# Minibinder design against the high affinity immunoglobulin alpha and immunoglobulin mu Fc receptor

The target was the high affinity immunoglobulin alpha and immunoglobulin mu Fc receptor, from Eutheria.

Target sequence: MGETPTKPEEQKVTSERTGWKTPLLLTLCLLQAANALKGPRLVSGEPGGAVTITCHYAPTSVNRHQRKYWCRLGPPNWICRTIVSTNHYTHLQYHGRATLEDFPWSSMFVVRLSQLSPMDEGCYRCGIGSRNDMLFFSVNLTVSTGLFQKRKASLGS

Starting binder sequence: MSPAERHRLAERLEMLYDRLAQLRMRYRRMRASGGASRAALESVRRQIEATEAEIAEVRRRLQ

The two are predicted to dock like this:
């Protein structure tokens, strides 16, 4: 039986009162698919070395023109202190070893952190927006010798 | 440029930066040891320069 014999069912298709299955699913899909950032969840490097993180964003005019940033979660773990951003900011403790380059027409930006030390190990955010808690994804950085980094369990990608 | 090609170039760029970091670390270790010959240092320097050139080209295409 086709859907065509039924009367105009505008309320059944997208009605706000019955929308828990259709508009909710569409809303969740659109939010997750349309504007999610993508990149690595775990990166590793060696002391004295460097890591590169690419953050991909949806190709919208808003995303192309908004602030991009890389920040570090510190104690407390709900505060993410900006390390580098497209607003010409670099935290003094990272001057000379943290960079961020935006490629708006490729819808991505690249973060590089060099001269790694064990103190750099931690959780970071790669994100877009005026605040560090709006649109982002988290990256865990480990710093250890290359042989140790190849053991199976700790690499848990 | 297609979305698939853009993705491939982004992966290439990540790989090139990783290679550059490894080459720079190798160069620093060779300098610090004091035992590397001039020829060995120059070989690694040339590899760094070649990698930097390729990075510049990929960045240009990604702009």
């Amino acid at each position: 039986m086709g859907e065509t014999p039924t009367k105009p069912e505008e309320q059944k298709v997208t009605s706000e009162r019955t929308g828990w299955k259709t508009p909710l699913l569409l809303t969740l899909c659109l939010l997750q698919a349309a504007n999610a950032l993508k990149g690595p969840r775990l990166v590793s490097g060696e002391p004295g070395g460097a890591v590169t993180i690419t953050c991909h964003y949806a190709p919208t005019s808003v995303n192309r023109h908004q602030r991009k940033y890389w920040c570090r979660l510190g104690p407390p773990n709900w505060i993410c202190r900006t390390i580098v951003s497209t607003n010409h900011y670099t935290h003094l403790q990272y001057h000379g070893r943290a960079t961020l380059e935006d490629f708006p027409w490729s819808s991505m930006f690249v973060v590089r952190l060099s001269q790694l030390s064990p103190m750099d190990e931690g959780c970071y955010r790669c994100g877009i927006g005026s605040r560090n808690d709006m649109l982002f994804f988290s990256v865990n950085l480990t710093v250890s010798t290359g042989l140790f980094q190849k053991r199976k369990a700790s690499l848990g990608s | 440029m297609s979305p698939a090609e853009r993705h491939r170039l982004a992966e290439r760029l990540e790989m090139l930066y990783d290679r550059l970091a490894q080459l720079r670390m190798r160069y620093r270790r060779m300098r610090a040891s004091g035992g590397a010959s001039r020829a060995a240092l120059e070989s690694v320097r040339r590899q760094i320069e070649a990698t930097e050139a390729e990075i510049a080209e990929v960045r240009r295409r990604l702009q």

All structures and binding effects described here were predicted by computation, and none was measured.

## The middle of helix 1 and the end of helix 2

Step 1 made Ala21Leu, and the binder's engagement with the target likely faded. Ala21, on helix 1, had only grazed the target's Ala50. The variant could not be placed reliably on the target, so crowding by the larger leucine was only a possible explanation. The starting design remained the current lead.

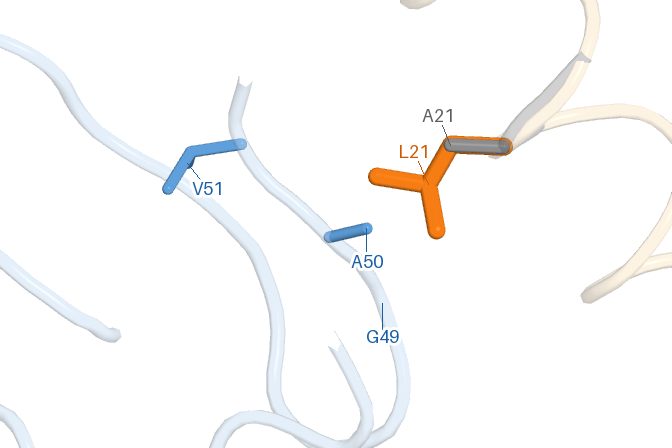
Ala21Leu laid onto the earlier pose near target Gly49, Ala50 and Val51, with the old side chain gray, the new one orange and target residues blue. The close-ups each come from a single predicted structure, whose polar contacts are dashed; only those that persist from model to model count as bonds in the text.

In step 2, the Leu62Ile change was predicted to hurt binding. Leu62, on helix 2, had rested against target Phe103 and Met108 and made a backbone hydrogen bond to target Ser106. No dependable pose emerged with isoleucine, which is also hydrophobic but branches closer to the backbone. This suggested that shape mattered here, and leucine stayed.

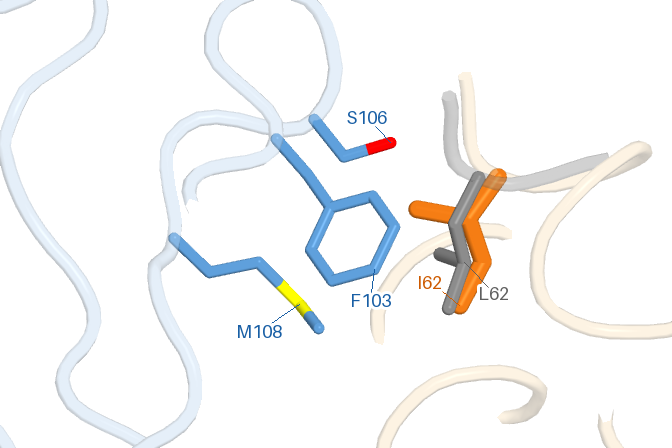
Leu62Ile laid onto the earlier pose beside target Phe103, Ser106 and Met108.

Step 3, Ala10Ile/Ala21Gln, produced looser predicted binding than the current lead. Ala10 had sat against target Met108, and Ala21 just reached target Ala50. Both mutations added bulk to helix 1, perhaps more than the surface could accommodate, but the pose was uncertain and neither could be blamed alone. Both were dropped.

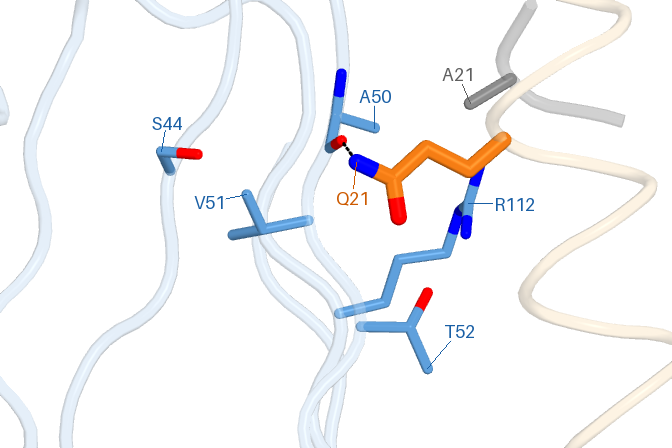
Ala21Gln with target Ser44, Ala50, Val51, Thr52 and Arg112.

For Glu14Lys, in step 4, the computed change in binding was an increase. Glu14, on helix 1, had touched and hydrogen-bonded to target Thr54. Lysine instead lay against Thr52 on the same target strand, and the binder's Met25 gained contact with target Gly48. Lysine's long aliphatic stem may have suited the threonine surface, although the charge reversal could also have contributed. This variant became the current lead.

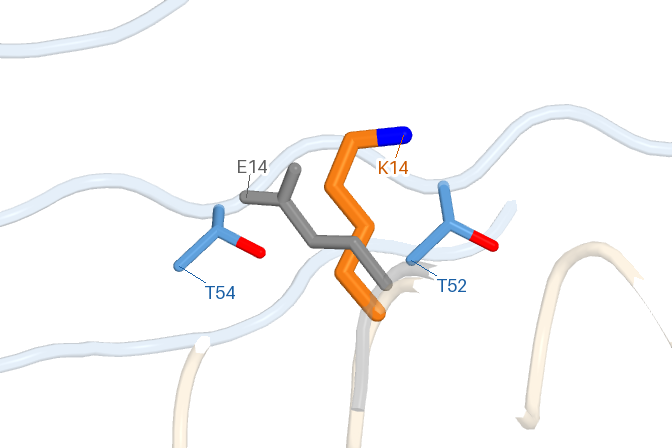
Glu14Lys with target Thr52 and Thr54.

Step 5 made Asp18Leu/Leu62Lys, and engagement likely fell sharply. Asp18, on helix 1, had hydrogen-bonded to target Thr52, which a leucine side chain cannot do. Lysine at position 62 put a charge where leucine had covered the target's nonpolar Phe103 and Met108. Either could explain why the variant found no convincing placement, and neither was kept.

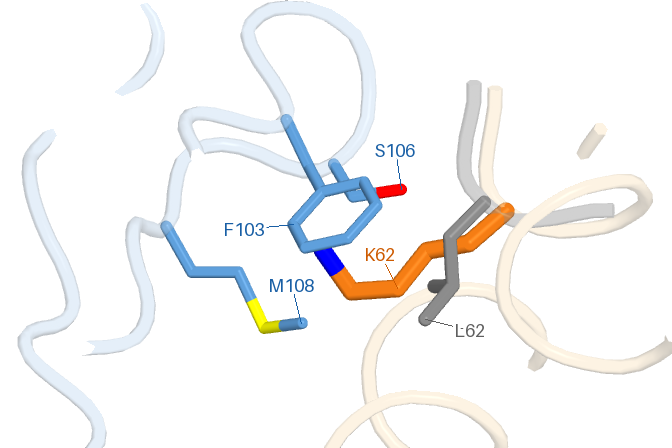
Leu62Lys laid onto the earlier pose beside target Phe103, Ser106 and Met108.

The Arg24Ile change in step 6 was predicted to hurt binding badly. Arg24, on helix 1, had been close to target Arg112, so removing one of the two positive charges might have been expected to help. Instead the pose became unreliable, a result the contacts did not explain. Arginine was retained.

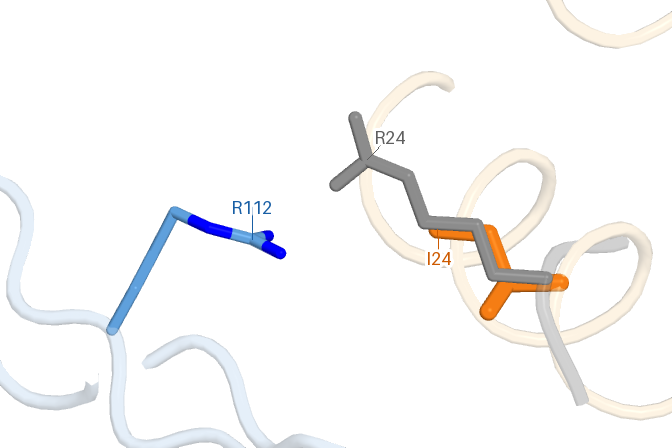
Arg24Ile laid onto the earlier pose near target Arg112.

## The binder's termini and the target surface around Ser106

Step 7, Arg6Asn/His7Leu, produced much tighter predicted binding than the current lead. Near the start of helix 1, Arg6 had leaned on target Ser106 and hydrogen-bonded to the backbone of target Trp105. Asparagine kept the Ser106 contact without that bond. His7 had lacked a steady partner, whereas leucine lightly brushed target His56, and the binder's Gln63 gained contact with target Phe103.

A shorter, neutral residue at position 6 may have let this end of the binder settle against the target loop, though this step could not separate the two mutations. Both were carried forward.

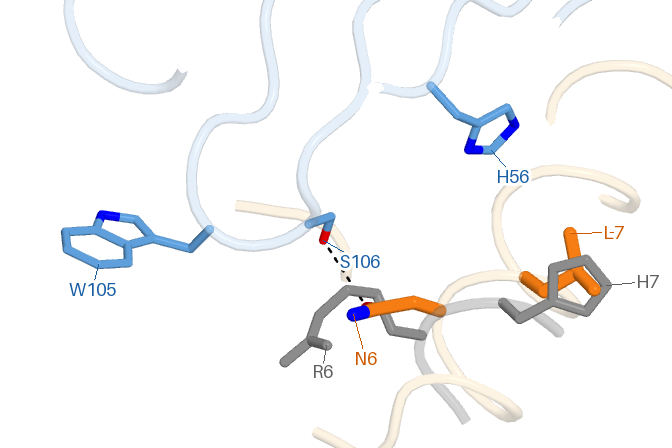
Arg6Asn/His7Leu with target His56, Trp105 and Ser106.

For Gln63Tyr, in step 8, the computed result was a large decrease in binding. Gln63, the binder's last residue, had lain against target Phe103. Tyrosine can pair well with phenylalanine, but no trustworthy complex was obtained, possibly because its rigid ring did not fit where flexible glutamine had. The current lead stood.

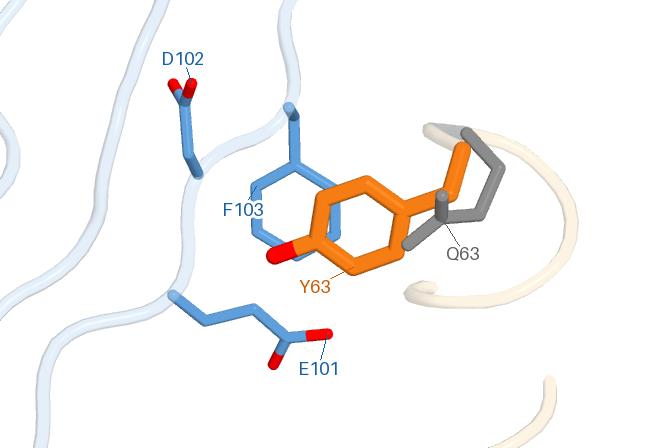
Gln63Tyr laid onto the earlier pose near target Glu101, Asp102 and Phe103.

## The target's strands and its Glu46 to Gly49 loop

Step 9 made Tyr17Phe/Arg24Asp, and engagement likely weakened greatly. Tyr17, in the middle of helix 1, had spanned target Thr52, Val110 and Arg112. Phenylalanine kept the ring without its hydroxyl, while aspartate at position 24 offered Arg112 an opposite charge. The pose was too uncertain to show any salt bridge. Step 6 made the loss of Arg24 a plausible cause, but the hydroxyl's role was not isolated. Both mutations were discarded.

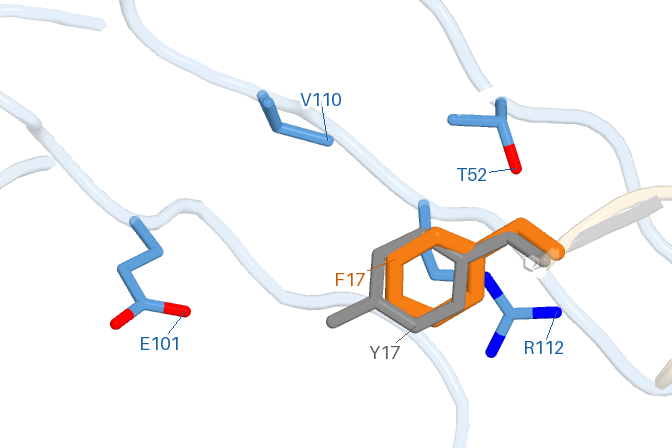
Tyr17Phe laid onto the earlier pose among target Thr52, Glu101, Val110 and Arg112.

In step 10, the Arg28Gln change was predicted to hurt binding severely. Arg28, late in helix 1, had hydrogen-bonded to the backbone of target Gly48. Glutamine only skimmed that residue, and the binder's distant Gln63 lost its contact with target Phe103. Arginine's reach probably mattered for holding this loop, where glycine offers only backbone to bond with. Arg28 stayed.

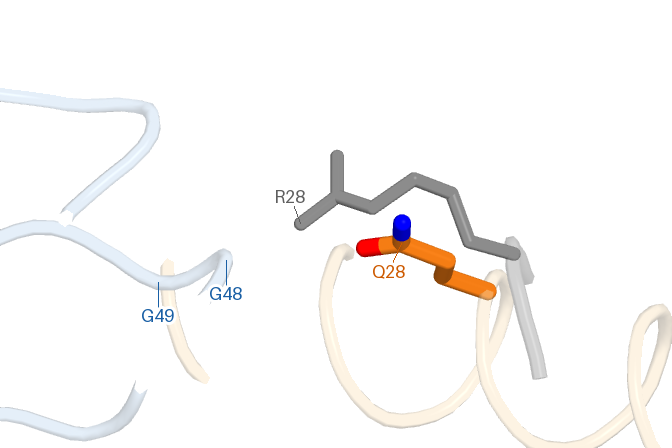
Arg28Gln with target Gly48 and Gly49.

Step 11, Arg28Lys/Leu62Lys, gave far looser modelled binding than the current lead. Lysine at position 28 kept the charge but lacked arginine's reach toward target Gly48. At position 62, it again replaced the leucine that met target Phe103 and Ser106. With no reliable pose, and with Leu62Lys shared with step 5, this did not establish whether lysine alone could replace Arg28. Neither mutation was adopted.

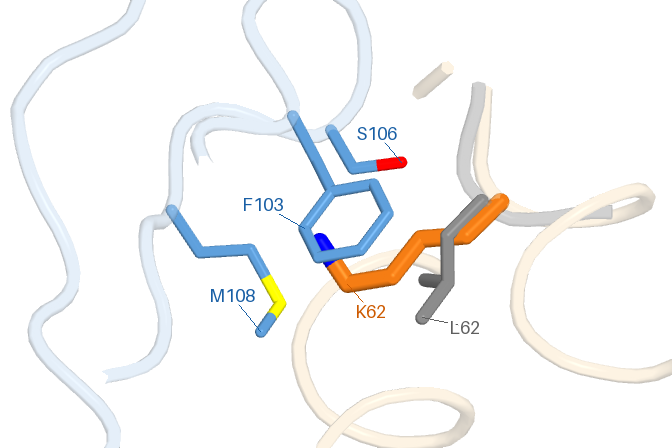
Leu62Lys laid onto the earlier pose near target Phe103, Ser106 and Met108.

For Ala21Thr/Met25Gln, in step 12, predicted binding showed a large decrease. Ala21 had by now settled against target Ala50. Threonine kept that contact, added target Gly49 and hydrogen-bonded to target Arg112, to which the binder's Tyr17 also gained a backbone hydrogen bond. One helical turn away, however, Met25 had pressed against target Glu46, Gly48 and Gly49, while glutamine made only glancing contact with that loop.

Losing nonpolar packing may have outweighed the new bonds, or threonine may have been unwelcome itself, as leucine had been at position 21. The pair was dropped.

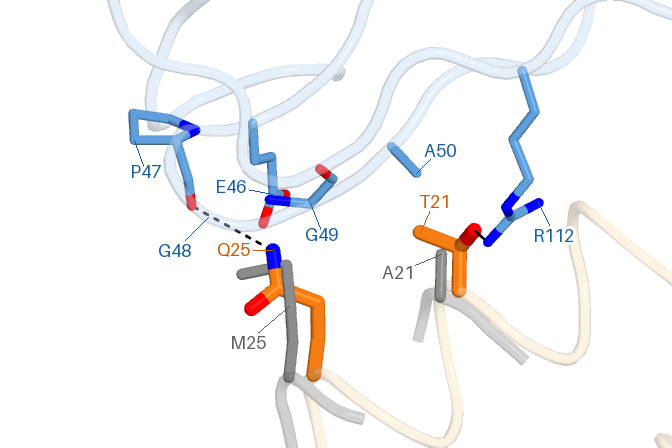
Ala21Thr/Met25Gln with target Glu46, Pro47, Gly48, Gly49, Ala50 and Arg112.

## Both target loops and the surface between them

Step 13 made Met1Lys/Met25Leu, and engagement with the target likely intensified. At the binder's N-terminus, Met1 had scarcely reached target Ser106, whereas lysine hydrogen-bonded to it. Leu25 kept methionine's packing against target Glu46 and Gly48, though not Gly49. The gain could have come from the new bond, from a less flexible hydrophobic residue at position 25, or from both. This variant became the current lead.

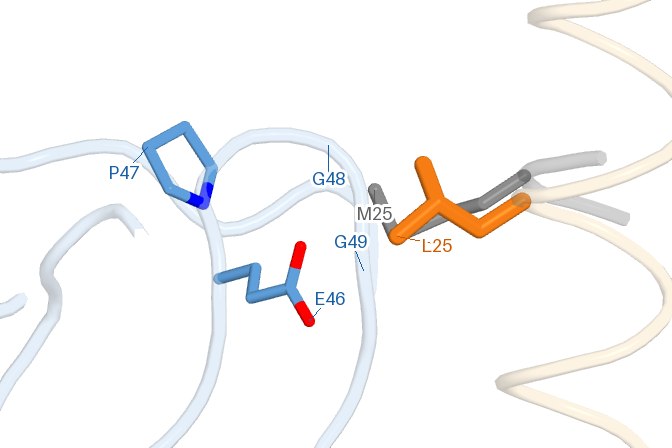
Met25Leu with target Glu46, Pro47, Gly48 and Gly49.

The Arg29Gln change in step 14 was predicted to hurt binding greatly. Arg29, on helix 1, had formed a salt bridge with target Glu46, and the shorter, neutral glutamine held no steady contact with the target. The charge pair therefore appeared to be an important anchor, and arginine was kept.

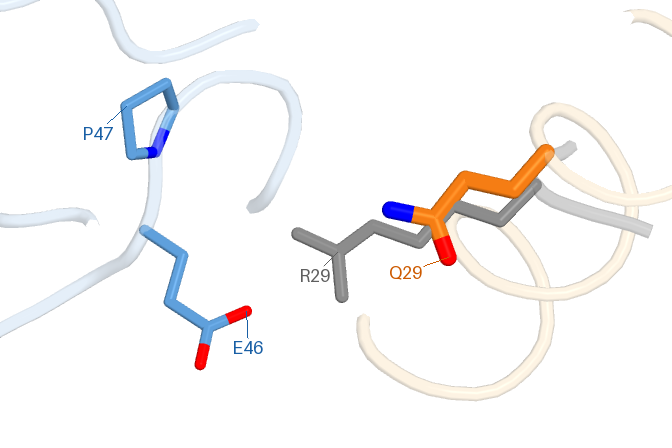
Arg29Gln with target Glu46 and Pro47.

Step 15, Leu13Met/Tyr17Asn, produced much looser computed binding than the current lead. On helix 1, Leu13 had rested on target Phe103, and Tyr17 had covered target Thr52, Val110 and Arg112. The variant could not be positioned with confidence. A small polar asparagine would probably leave much of the ring's footprint bare, but methionine's share of the loss was unknown. Both were set aside.

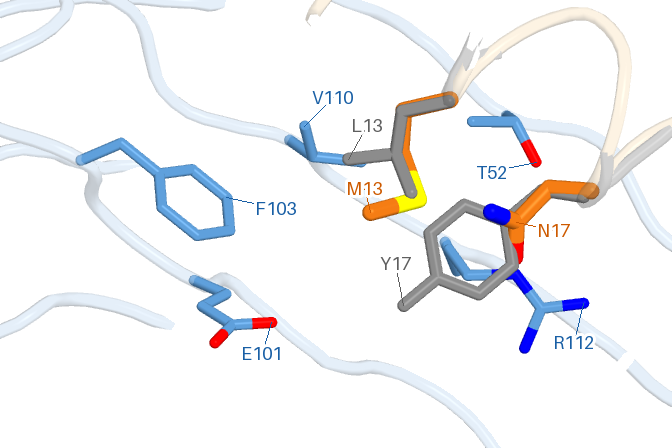
Leu13Met/Tyr17Asn laid onto the earlier pose among target Thr52, Glu101, Phe103, Val110 and Arg112.

For Asn6Arg, in step 16, the predicted effect on binding was a large decrease. In the current lead, Asn6 both touched and hydrogen-bonded to target Ser106. The restored arginine kept only the packing, and the binder's Arg24 no longer lay close to target Arg112. This reversal isolated position 6 and supported the inference that asparagine had contributed in step 7, probably because its short amide suited the nearby serine. Asn6 stayed.

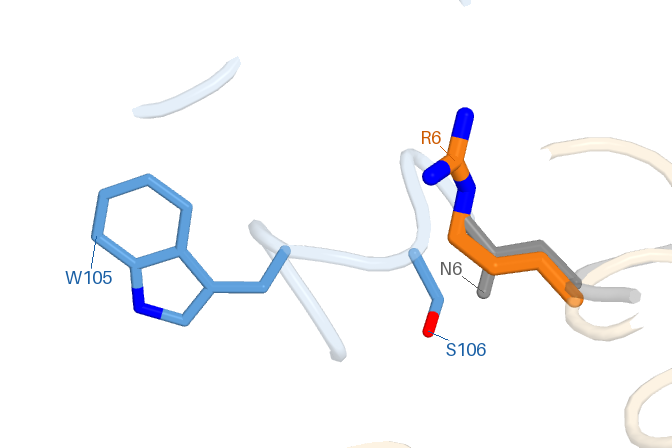
Asn6Arg with target Trp105 and Ser106.

Step 17 made Leu7Asn/Leu62Ile, and engagement likely dropped steeply. Leu7 had made only faint contact with target His56, while Leu62 had lain against target Phe103 with a backbone hydrogen bond to target Ser106. The variant had no well-defined pose. Since Leu62Ile had already been unfavorable alone, the cost of a polar residue at position 7 remained unclear. Neither mutation was kept.

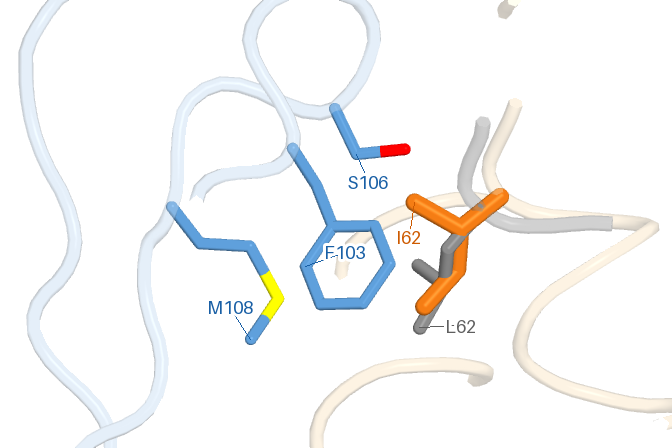
Leu62Ile laid onto the earlier pose next to target Phe103, Ser106 and Met108.

## The whole interface

The best design came from step 13 and carried Met1Lys/Arg6Asn/His7Leu/Glu14Lys/Met25Leu. It was predicted to bind far better than the starting design, with a confidently modelled interface.

Final binder sequence: KSPAENLRLAERLKMLYDRLAQLRLRYRRMRASGGASRAALESVRRQIEATEAEIAEVRRRLQ

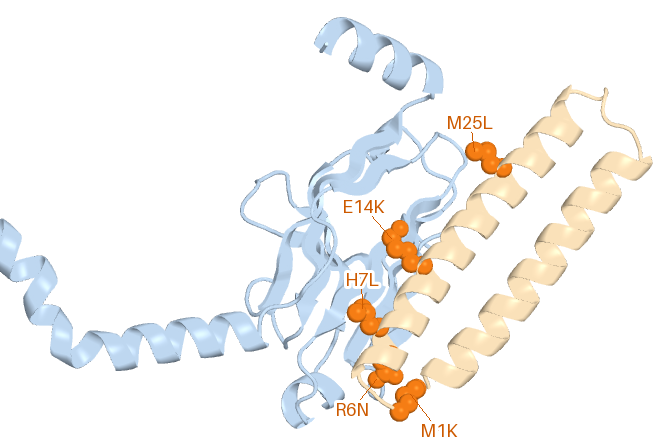
The final complex, with the target pale blue, the binder pale orange and the side chains that differ from the start as orange spheres.

The predictions favored a binder with a mostly nonpolar center and polar anchors at both ends. Across the target's strands, binder Ala10 met Met108, binder Leu13 and Leu62 met Phe103, and the ring of binder Tyr17 covered Thr52, Val110 and Arg112. Lysine was preferred to glutamate at position 14, and lay against target Thr54 in the final model. Binder Arg59 touched target Phe103 and formed a salt bridge with target Glu101, but was never varied.

At one end, the predictions favored long, basic arginines at binder positions 28 and 29 to reach the target's Gly48 backbone and Glu46, with a hydrophobic residue at position 25 beside them. At the other, they favored a short polar asparagine at position 6 against target Ser106. Binder Lys1, Leu7 and Leu25 each arrived in a pair, so their individual value remained open.

The predictions argued against replacing binder Arg28 or Arg29 with glutamine, returning to arginine at position 6, or placing leucine at 21, isoleucine at 62 or tyrosine at 63. Lysine at 62 appeared only in pairs, both strongly disfavored. So were both variants that removed binder Arg24, despite its apparent charge conflict with target Arg112.